The target is the bacterial hydrogenase assembly protein HypC.

Target sequence: MCLAVPMKVIEINGSLGMGEVGGVKREINLMLLSDIKIGEYVIVHAGSAIQKLDEAEAEKTLSLLREMVEKTNYFPSELLCMNYQ

Starting binder sequence: HSEREEMMLMTVLDLIREARINARRLIAVGEKDLLRRFYELHKRHFQRIAKEMPPGDRRRIEAGLDEFDEMVERALQ

Predicted starting complex, target first:
């Protein structure tokens, strides 16, 4: 249950690709976006990339997600799937 | 309205629903600063996506956002 997780696109194979966050790699569906390139950042929900982000937005979002998990017991560790390498 | 647009709409509406669940968790633990930052960041993403959607889809996204807005505004009073 990784909700709205920013990931860096590291591979593109047609409408599919690979995203990376915190050393964790996940297959992502890129069919909903156009003109995505390797090295760009995307918001991923339910395995689909739904919005391109710039790097600063991605870092801000990741920092917030980490703080939410660290400061509360209510969030599943899956929000930090990128931190378990 | 294409299959791609329909998939985007359904994915975004699901994300709004899940964002409200996460916001409720932040409310329950009393983390008002995190709640405000979470809300502002996600609302910016939803508004950006909504602008690119057909008018009917846009209205549905905005209706979901209104419910999100109301929940957060009450909690931050």
């Amino acid at each position: 249950m990784c909700l709205a997780v920013p990931m860096k696109v590291i591979e593109i194979n047609g409408s599919l690709g690979m995203g990376e966050v915190g050393g964790v790699k996940r297959e992502i569906n890129l069919m909903l976006l156009s003109d995505i390139k390797i090295g760009e950042y995307v918001i991923v929900h339910a395995g689909s990339a739904i919005q391109k982000l710039d790097e600063a937005e991605a870092e801000k979002t990741l920092s917030l997600l980490r703080e939410m998990v660290e400061k509360t017991n209510y969030f599943p560790s899956e929000l930090l799937c990128m931190n378990y390498q | 309205h294409s299959e791609r647009e329909e998939m985007m709409l359904m994915t975004v509406l699901d994300l709004i629903r899940e964002a409200r669940i996460n916001a409720r968790r932040l409310i329950a633990v009393g983390e008002k600063d995190l709640l405000r930052r979470f809300y502002e960041l996600h609302k910016r993403h939803f508004q950006r996506i909504a602008k690119e959607m057909p008018p009917g889809d846009r209205r549905r996204i905005e209706a979901g956002l209104d419910e999100f807005d109301e929940m957060v505004e009450r909690a931050l009073q």

All the structures and binding effects described here are predicted by computation, and none has been measured in the laboratory.

The first variant changes N to A at position 22, in the binder's first helix, where the asparagine lies against the target's L3 and F75. Computed binding goes up, and this variant replaces the starting design as the template for further mutations. The alanine touches M1 and L3 of the target. Nearby, the binder's L15 reaches L3, and its E18 settles against C2 and hydrogen bonds to that residue's backbone. A small nonpolar side chain probably lets the helix sit closer to the target's hydrophobic N-terminus than the amide does.

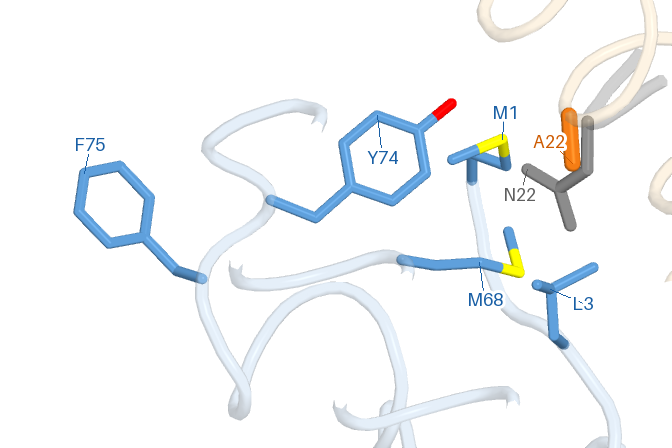
N to A at position 22, with the old side chain in gray, the new one in orange and the target's M1, L3, M68, Y74 and F75 in blue. Each close-up shows one of several predicted models, with close polar atoms joined by dashes; a bond that most other predictions lack is treated as absent in the text.

In the binder's second helix, F to V at position 38 replaces a ring that contacts the target's L3, L64 and M68. The mutation is predicted to be severely damaging. Valine only grazes L64, and a new salt bridge from the binder's E31 to the target's K71 does not make up the difference. The short side chain likely leaves a gap among three hydrophobic residues.

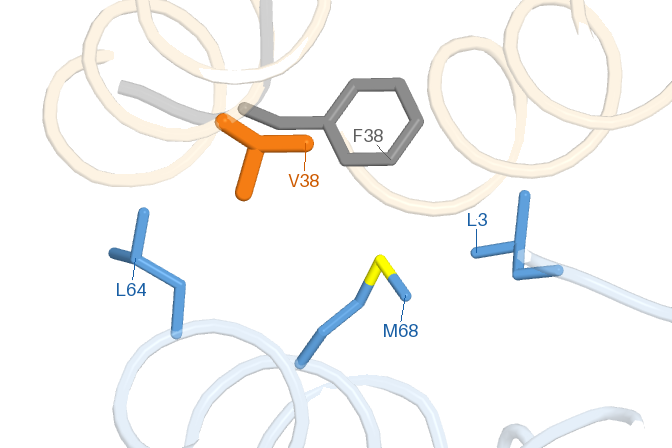
F to V at position 38, with the target's L3, L64 and M68.

Back on the first helix, R to Q at position 25 alters a residue that touches the target's M1 and Y74 and hydrogen bonds to the tyrosine. Computed binding hardly moves, so the template keeps its arginine. Glutamine rests against Y74 and F75 without the hydrogen bond, suggesting that neither that bond nor the positive charge is essential.

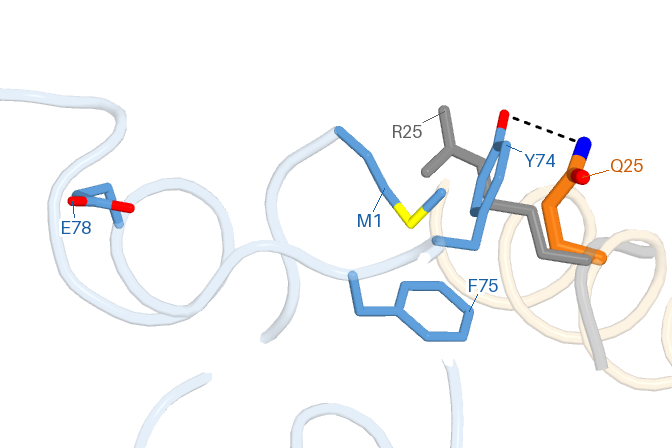
R to Q at position 25, near the target's M1, Y74, F75 and E78.

L to A at position 15 trims a first-helix leucine that meets the target's L3, A4 and H45. This is predicted to be tolerated, though with no gain the template is unchanged. Alanine retains only the contact with the target's H45, which the binder's E18 now touches too, while the binder's own H45 reaches the target's L53. These adjustments may offset the lost hydrophobic surface.

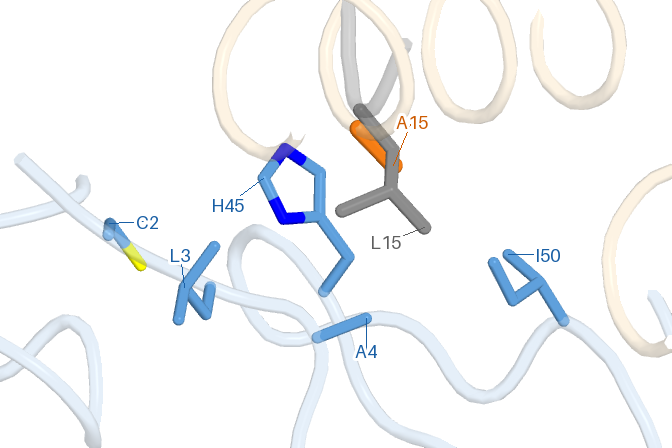
L to A at position 15, with the target's C2, L3, A4, H45 and I50.

With R to Y at position 25, an aromatic ring replaces the arginine that contacts the target's M1 and Y74. The variant is inferior by the score. Tyrosine lies against T72 and Y74 and hydrogen bonds to the T72 backbone, but M1 is out of reach. Elsewhere, the binder's E31 leaves the target's K71, and the binder's R44 approaches the like-charged K60. A rigid ring may fit this spot less easily than a flexible polar chain.

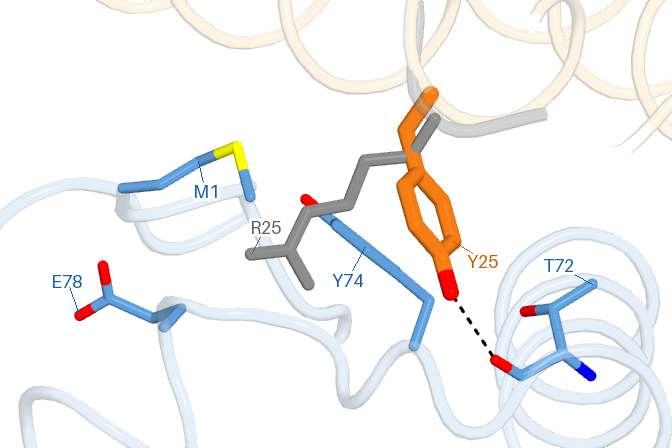
R to Y at position 25, among the target's M1, T72, Y74 and E78.

R to F at position 25 again removes the arginine's contact with the target's M1 and its hydrogen bond to Y74. Computed binding goes down. Phenylalanine also sits against T72 and Y74, and the binder's R44 again ends up near the target's K60. Glutamine gives up the same arginine contacts at no evident cost, so the trouble seems to be the ring itself, with or without a hydroxyl.

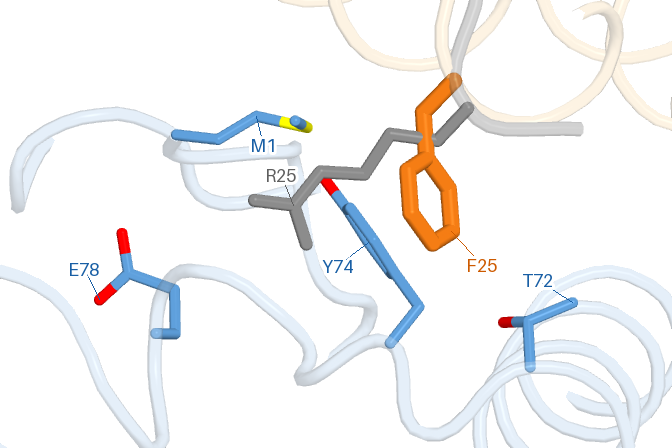
R to F at position 25, shown with the target's M1, T72, Y74 and E78.

The next mutation is I to M at position 21, a first-helix residue whose only target partner is M1. The score does not separate the variant from the template, which stays as it is. Methionine just brushes M1, so close contact from this position appears to add little.

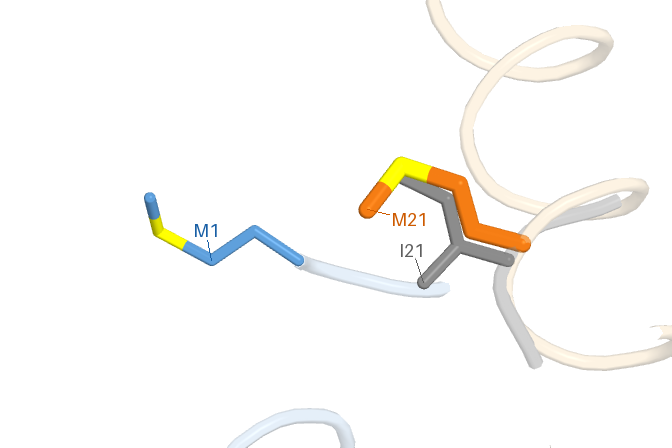
I to M at position 21, beside the target's M1.

Near the start of that helix, M to N at position 7 puts an amide in place of a side chain lying on the target's M31 and L32. The change is predicted to be tolerated, but is not carried forward. Asparagine keeps only a faint contact with L32. The methionine is probably peripheral, contributing less than its hydrophobic partners would suggest.

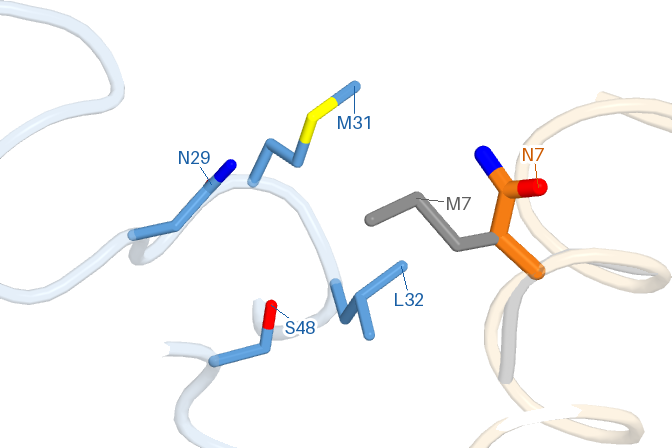
M to N at position 7, with the target's N29, M31, L32 and S48.

L to V at position 15 returns to the leucine that touches the target's L3, A4 and H45. Here computed binding goes down. Valine keeps A4 and H45 and loses L3, but alanine loses more and is tolerated, so the missing contact alone does not explain the result. Valine branches at its beta carbon, which suits a helix less well than leucine or alanine and may crowd the surface close to the backbone.

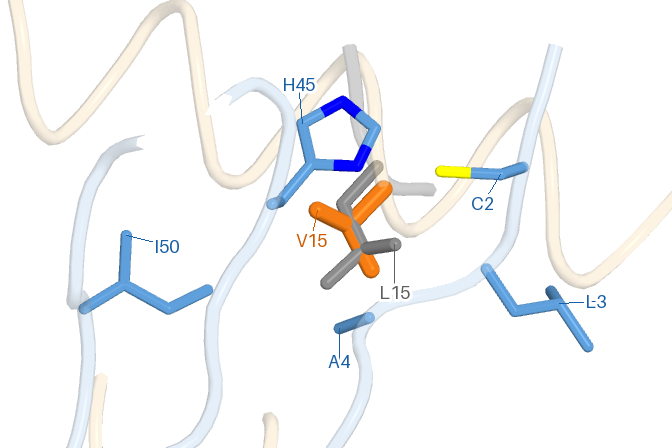
L to V at position 15, near the target's C2, L3, A4, H45 and I50.

R to K at position 4 exchanges one basic residue for another in the first helix, where arginine hydrogen bonds to the backbone of the target's M31 and leans on L32. Computed binding is essentially unchanged, and the template stands. Lysine reproduces both interactions, so a long chain ending in a hydrogen bond donor seems sufficient.

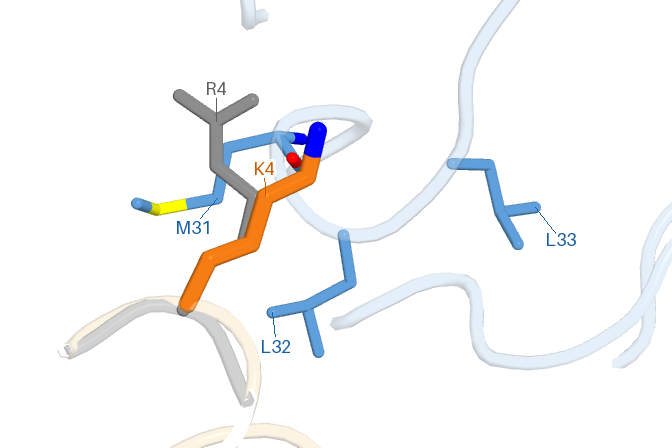
R to K at position 4, with the target's M31, L32 and L33.

A to F at position 22 enlarges the template's alanine, which sits against the target's M1 and L3. By the score, this variant is far inferior. The ring keeps both partners and adds M68 and Y74, but the binder's E18 no longer lies snugly on C2, and its L26 loses M68. Phenylalanine probably acts as a wedge, making contacts of its own while holding its neighbors off the target.

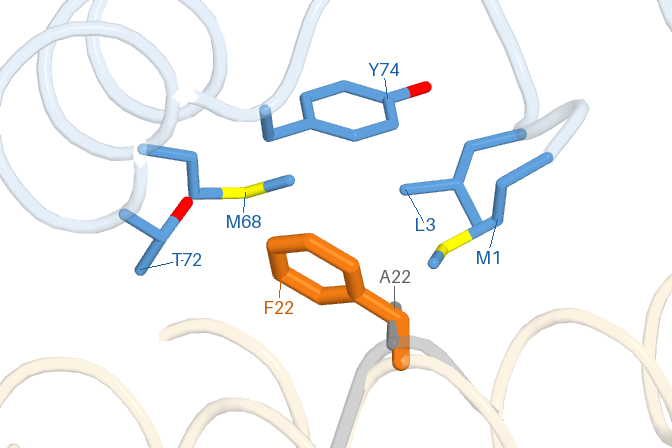
A to F at position 22, amid the target's M1, L3, M68, T72 and Y74.

On the second helix, R to V at position 48 removes an arginine that touches the target's Q51 and forms a salt bridge with E57. The mutation is predicted to be tolerated, with no advantage that would change the template. Valine scarcely reaches Q51, and the binder's E18 loses its hold on C2. However, the binder's R44 now pairs with E57, despite coming close to K60, and this replacement salt bridge may cushion the loss.

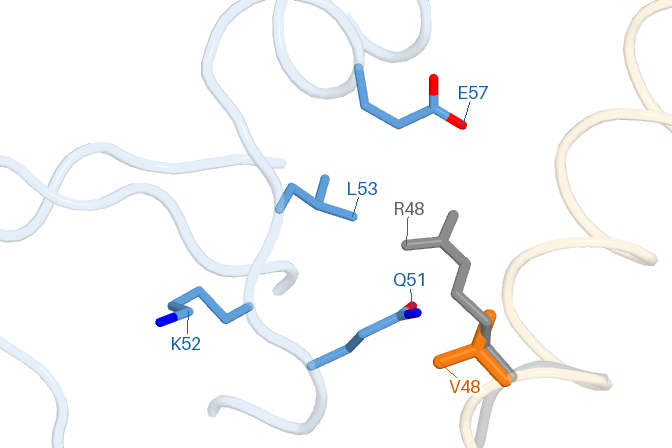
R to V at position 48, with the target's Q51, K52, L53 and E57.

M to I at position 8 changes a first-helix residue that spans the target's L32 and I50. This is predicted to be damaging. Isoleucine holds on to L32 but not I50, and the binder's R44 moves near the target's K60. The site likely needs methionine's reach and flexibility as well as its hydrophobicity.

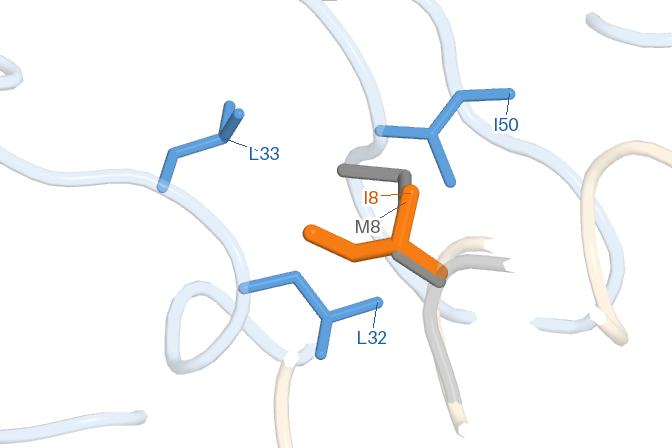
M to I at position 8, beside the target's L32, L33 and I50.

F to Q at position 38 places a polar side chain where the ring meets the target's L3, L64 and M68. Computed binding goes down, though less steeply than with valine. Glutamine still reaches L64 and M68 but misses L3. Its length presumably fills part of the space, while its amide is a poor match for the nonpolar surroundings.

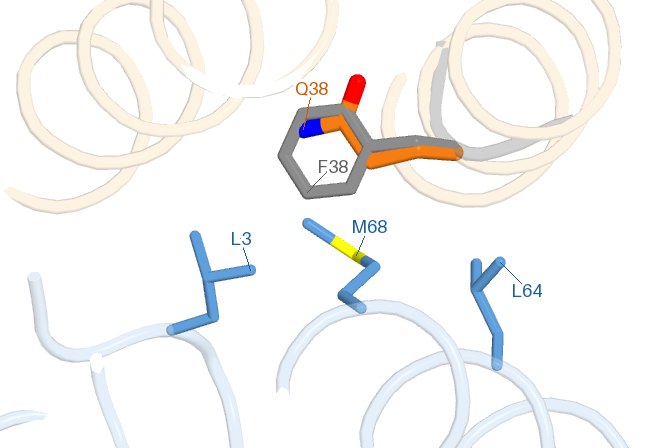
F to Q at position 38, against the target's L3, L64 and M68.

H to R at position 45 changes the binder's second-helix histidine, which in the template touches the target's I43 and hydrogen bonds to T61. The mutation is predicted to be advantageous, and the variant becomes the new template. Arginine preserves both interactions and adds a salt bridge to E57, while the binder's R48 gains a hydrogen bond to Q51. The likely benefit is a side chain long enough to lie along I43 and still bring a positive charge to the glutamate.

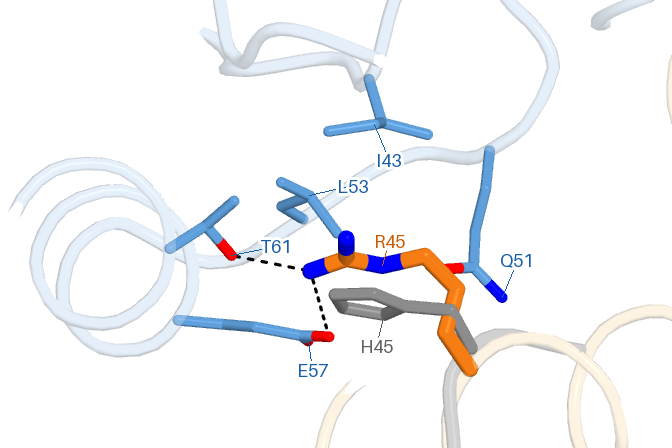
H to R at position 45 of the binder, with the target's I43, Q51, L53, E57 and T61.

On this template, E to F at position 18 replaces the first-helix glutamate that touches the target's M1 and C2 and hydrogen bonds to the C2 backbone. The variant is inferior by the score and is set aside. The ring contacts the target's L3 and H45 instead, and the binder's A22 loses M1. Since the C2 interactions also vanish in the tolerated valine variant at position 48, the wider disturbance around M1 may matter more than the hydrogen bond alone.

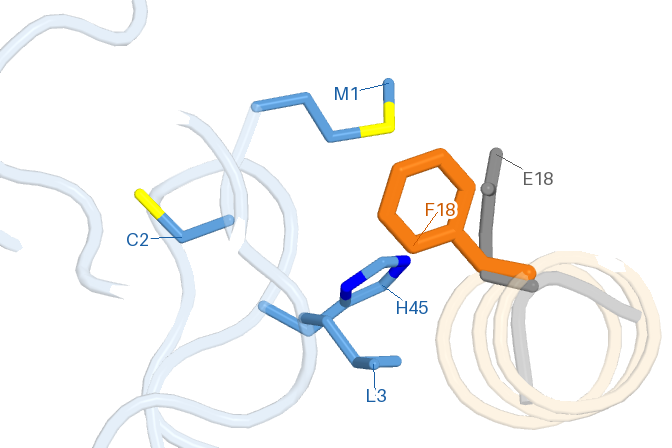
E to F at position 18, near the target's M1, C2, L3 and H45.

The best design overall therefore carries two mutations, N to A at position 22 and H to R at position 45. It is superior to the starting design by the score, and its interface is modelled with confidence.

Final binder sequence: HSEREEMMLMTVLDLIREARIAARRLIAVGEKDLLRRFYELHKRRFQRIAKEMPPGDRRRIEAGLDEFDEMVERALQ

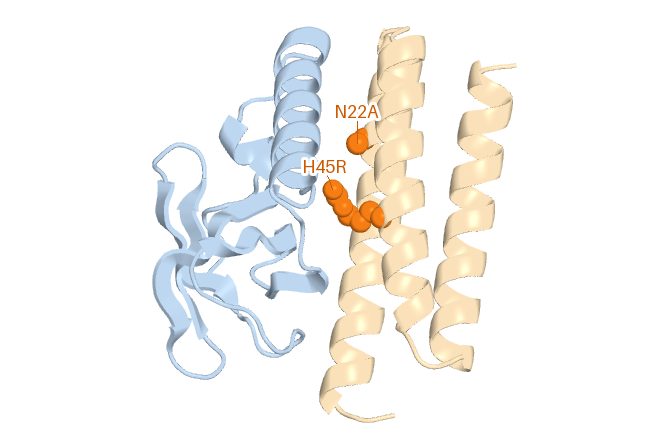
The final complex, with the target in pale blue, the binder in pale orange and the side chains that differ from the start as orange spheres.

For this target, the predictions favor a binder that fills the hydrophobic patches while leaving room for the N-terminus. Binder position 38 wants a large nonpolar side chain such as phenylalanine against L3, L64 and M68, and position 8 a long one such as methionine across L32 and I50. Position 22 does best with a small residue beside M1 and L3. Among the polar contacts, the predictions favor arginine at binder position 45, where it reaches the target's I43, E57 and T61, and glutamate over phenylalanine at position 18, next to M1 and C2.

Binder positions 4, 7, 21 and 48 each accept the one substitution tried, position 15 takes leucine or alanine, and position 25 takes a flexible polar residue. What the predictions advise against is an aromatic ring at 18, 22 or 25, a beta-branched residue at 8 or 15, and a small or polar side chain at 38.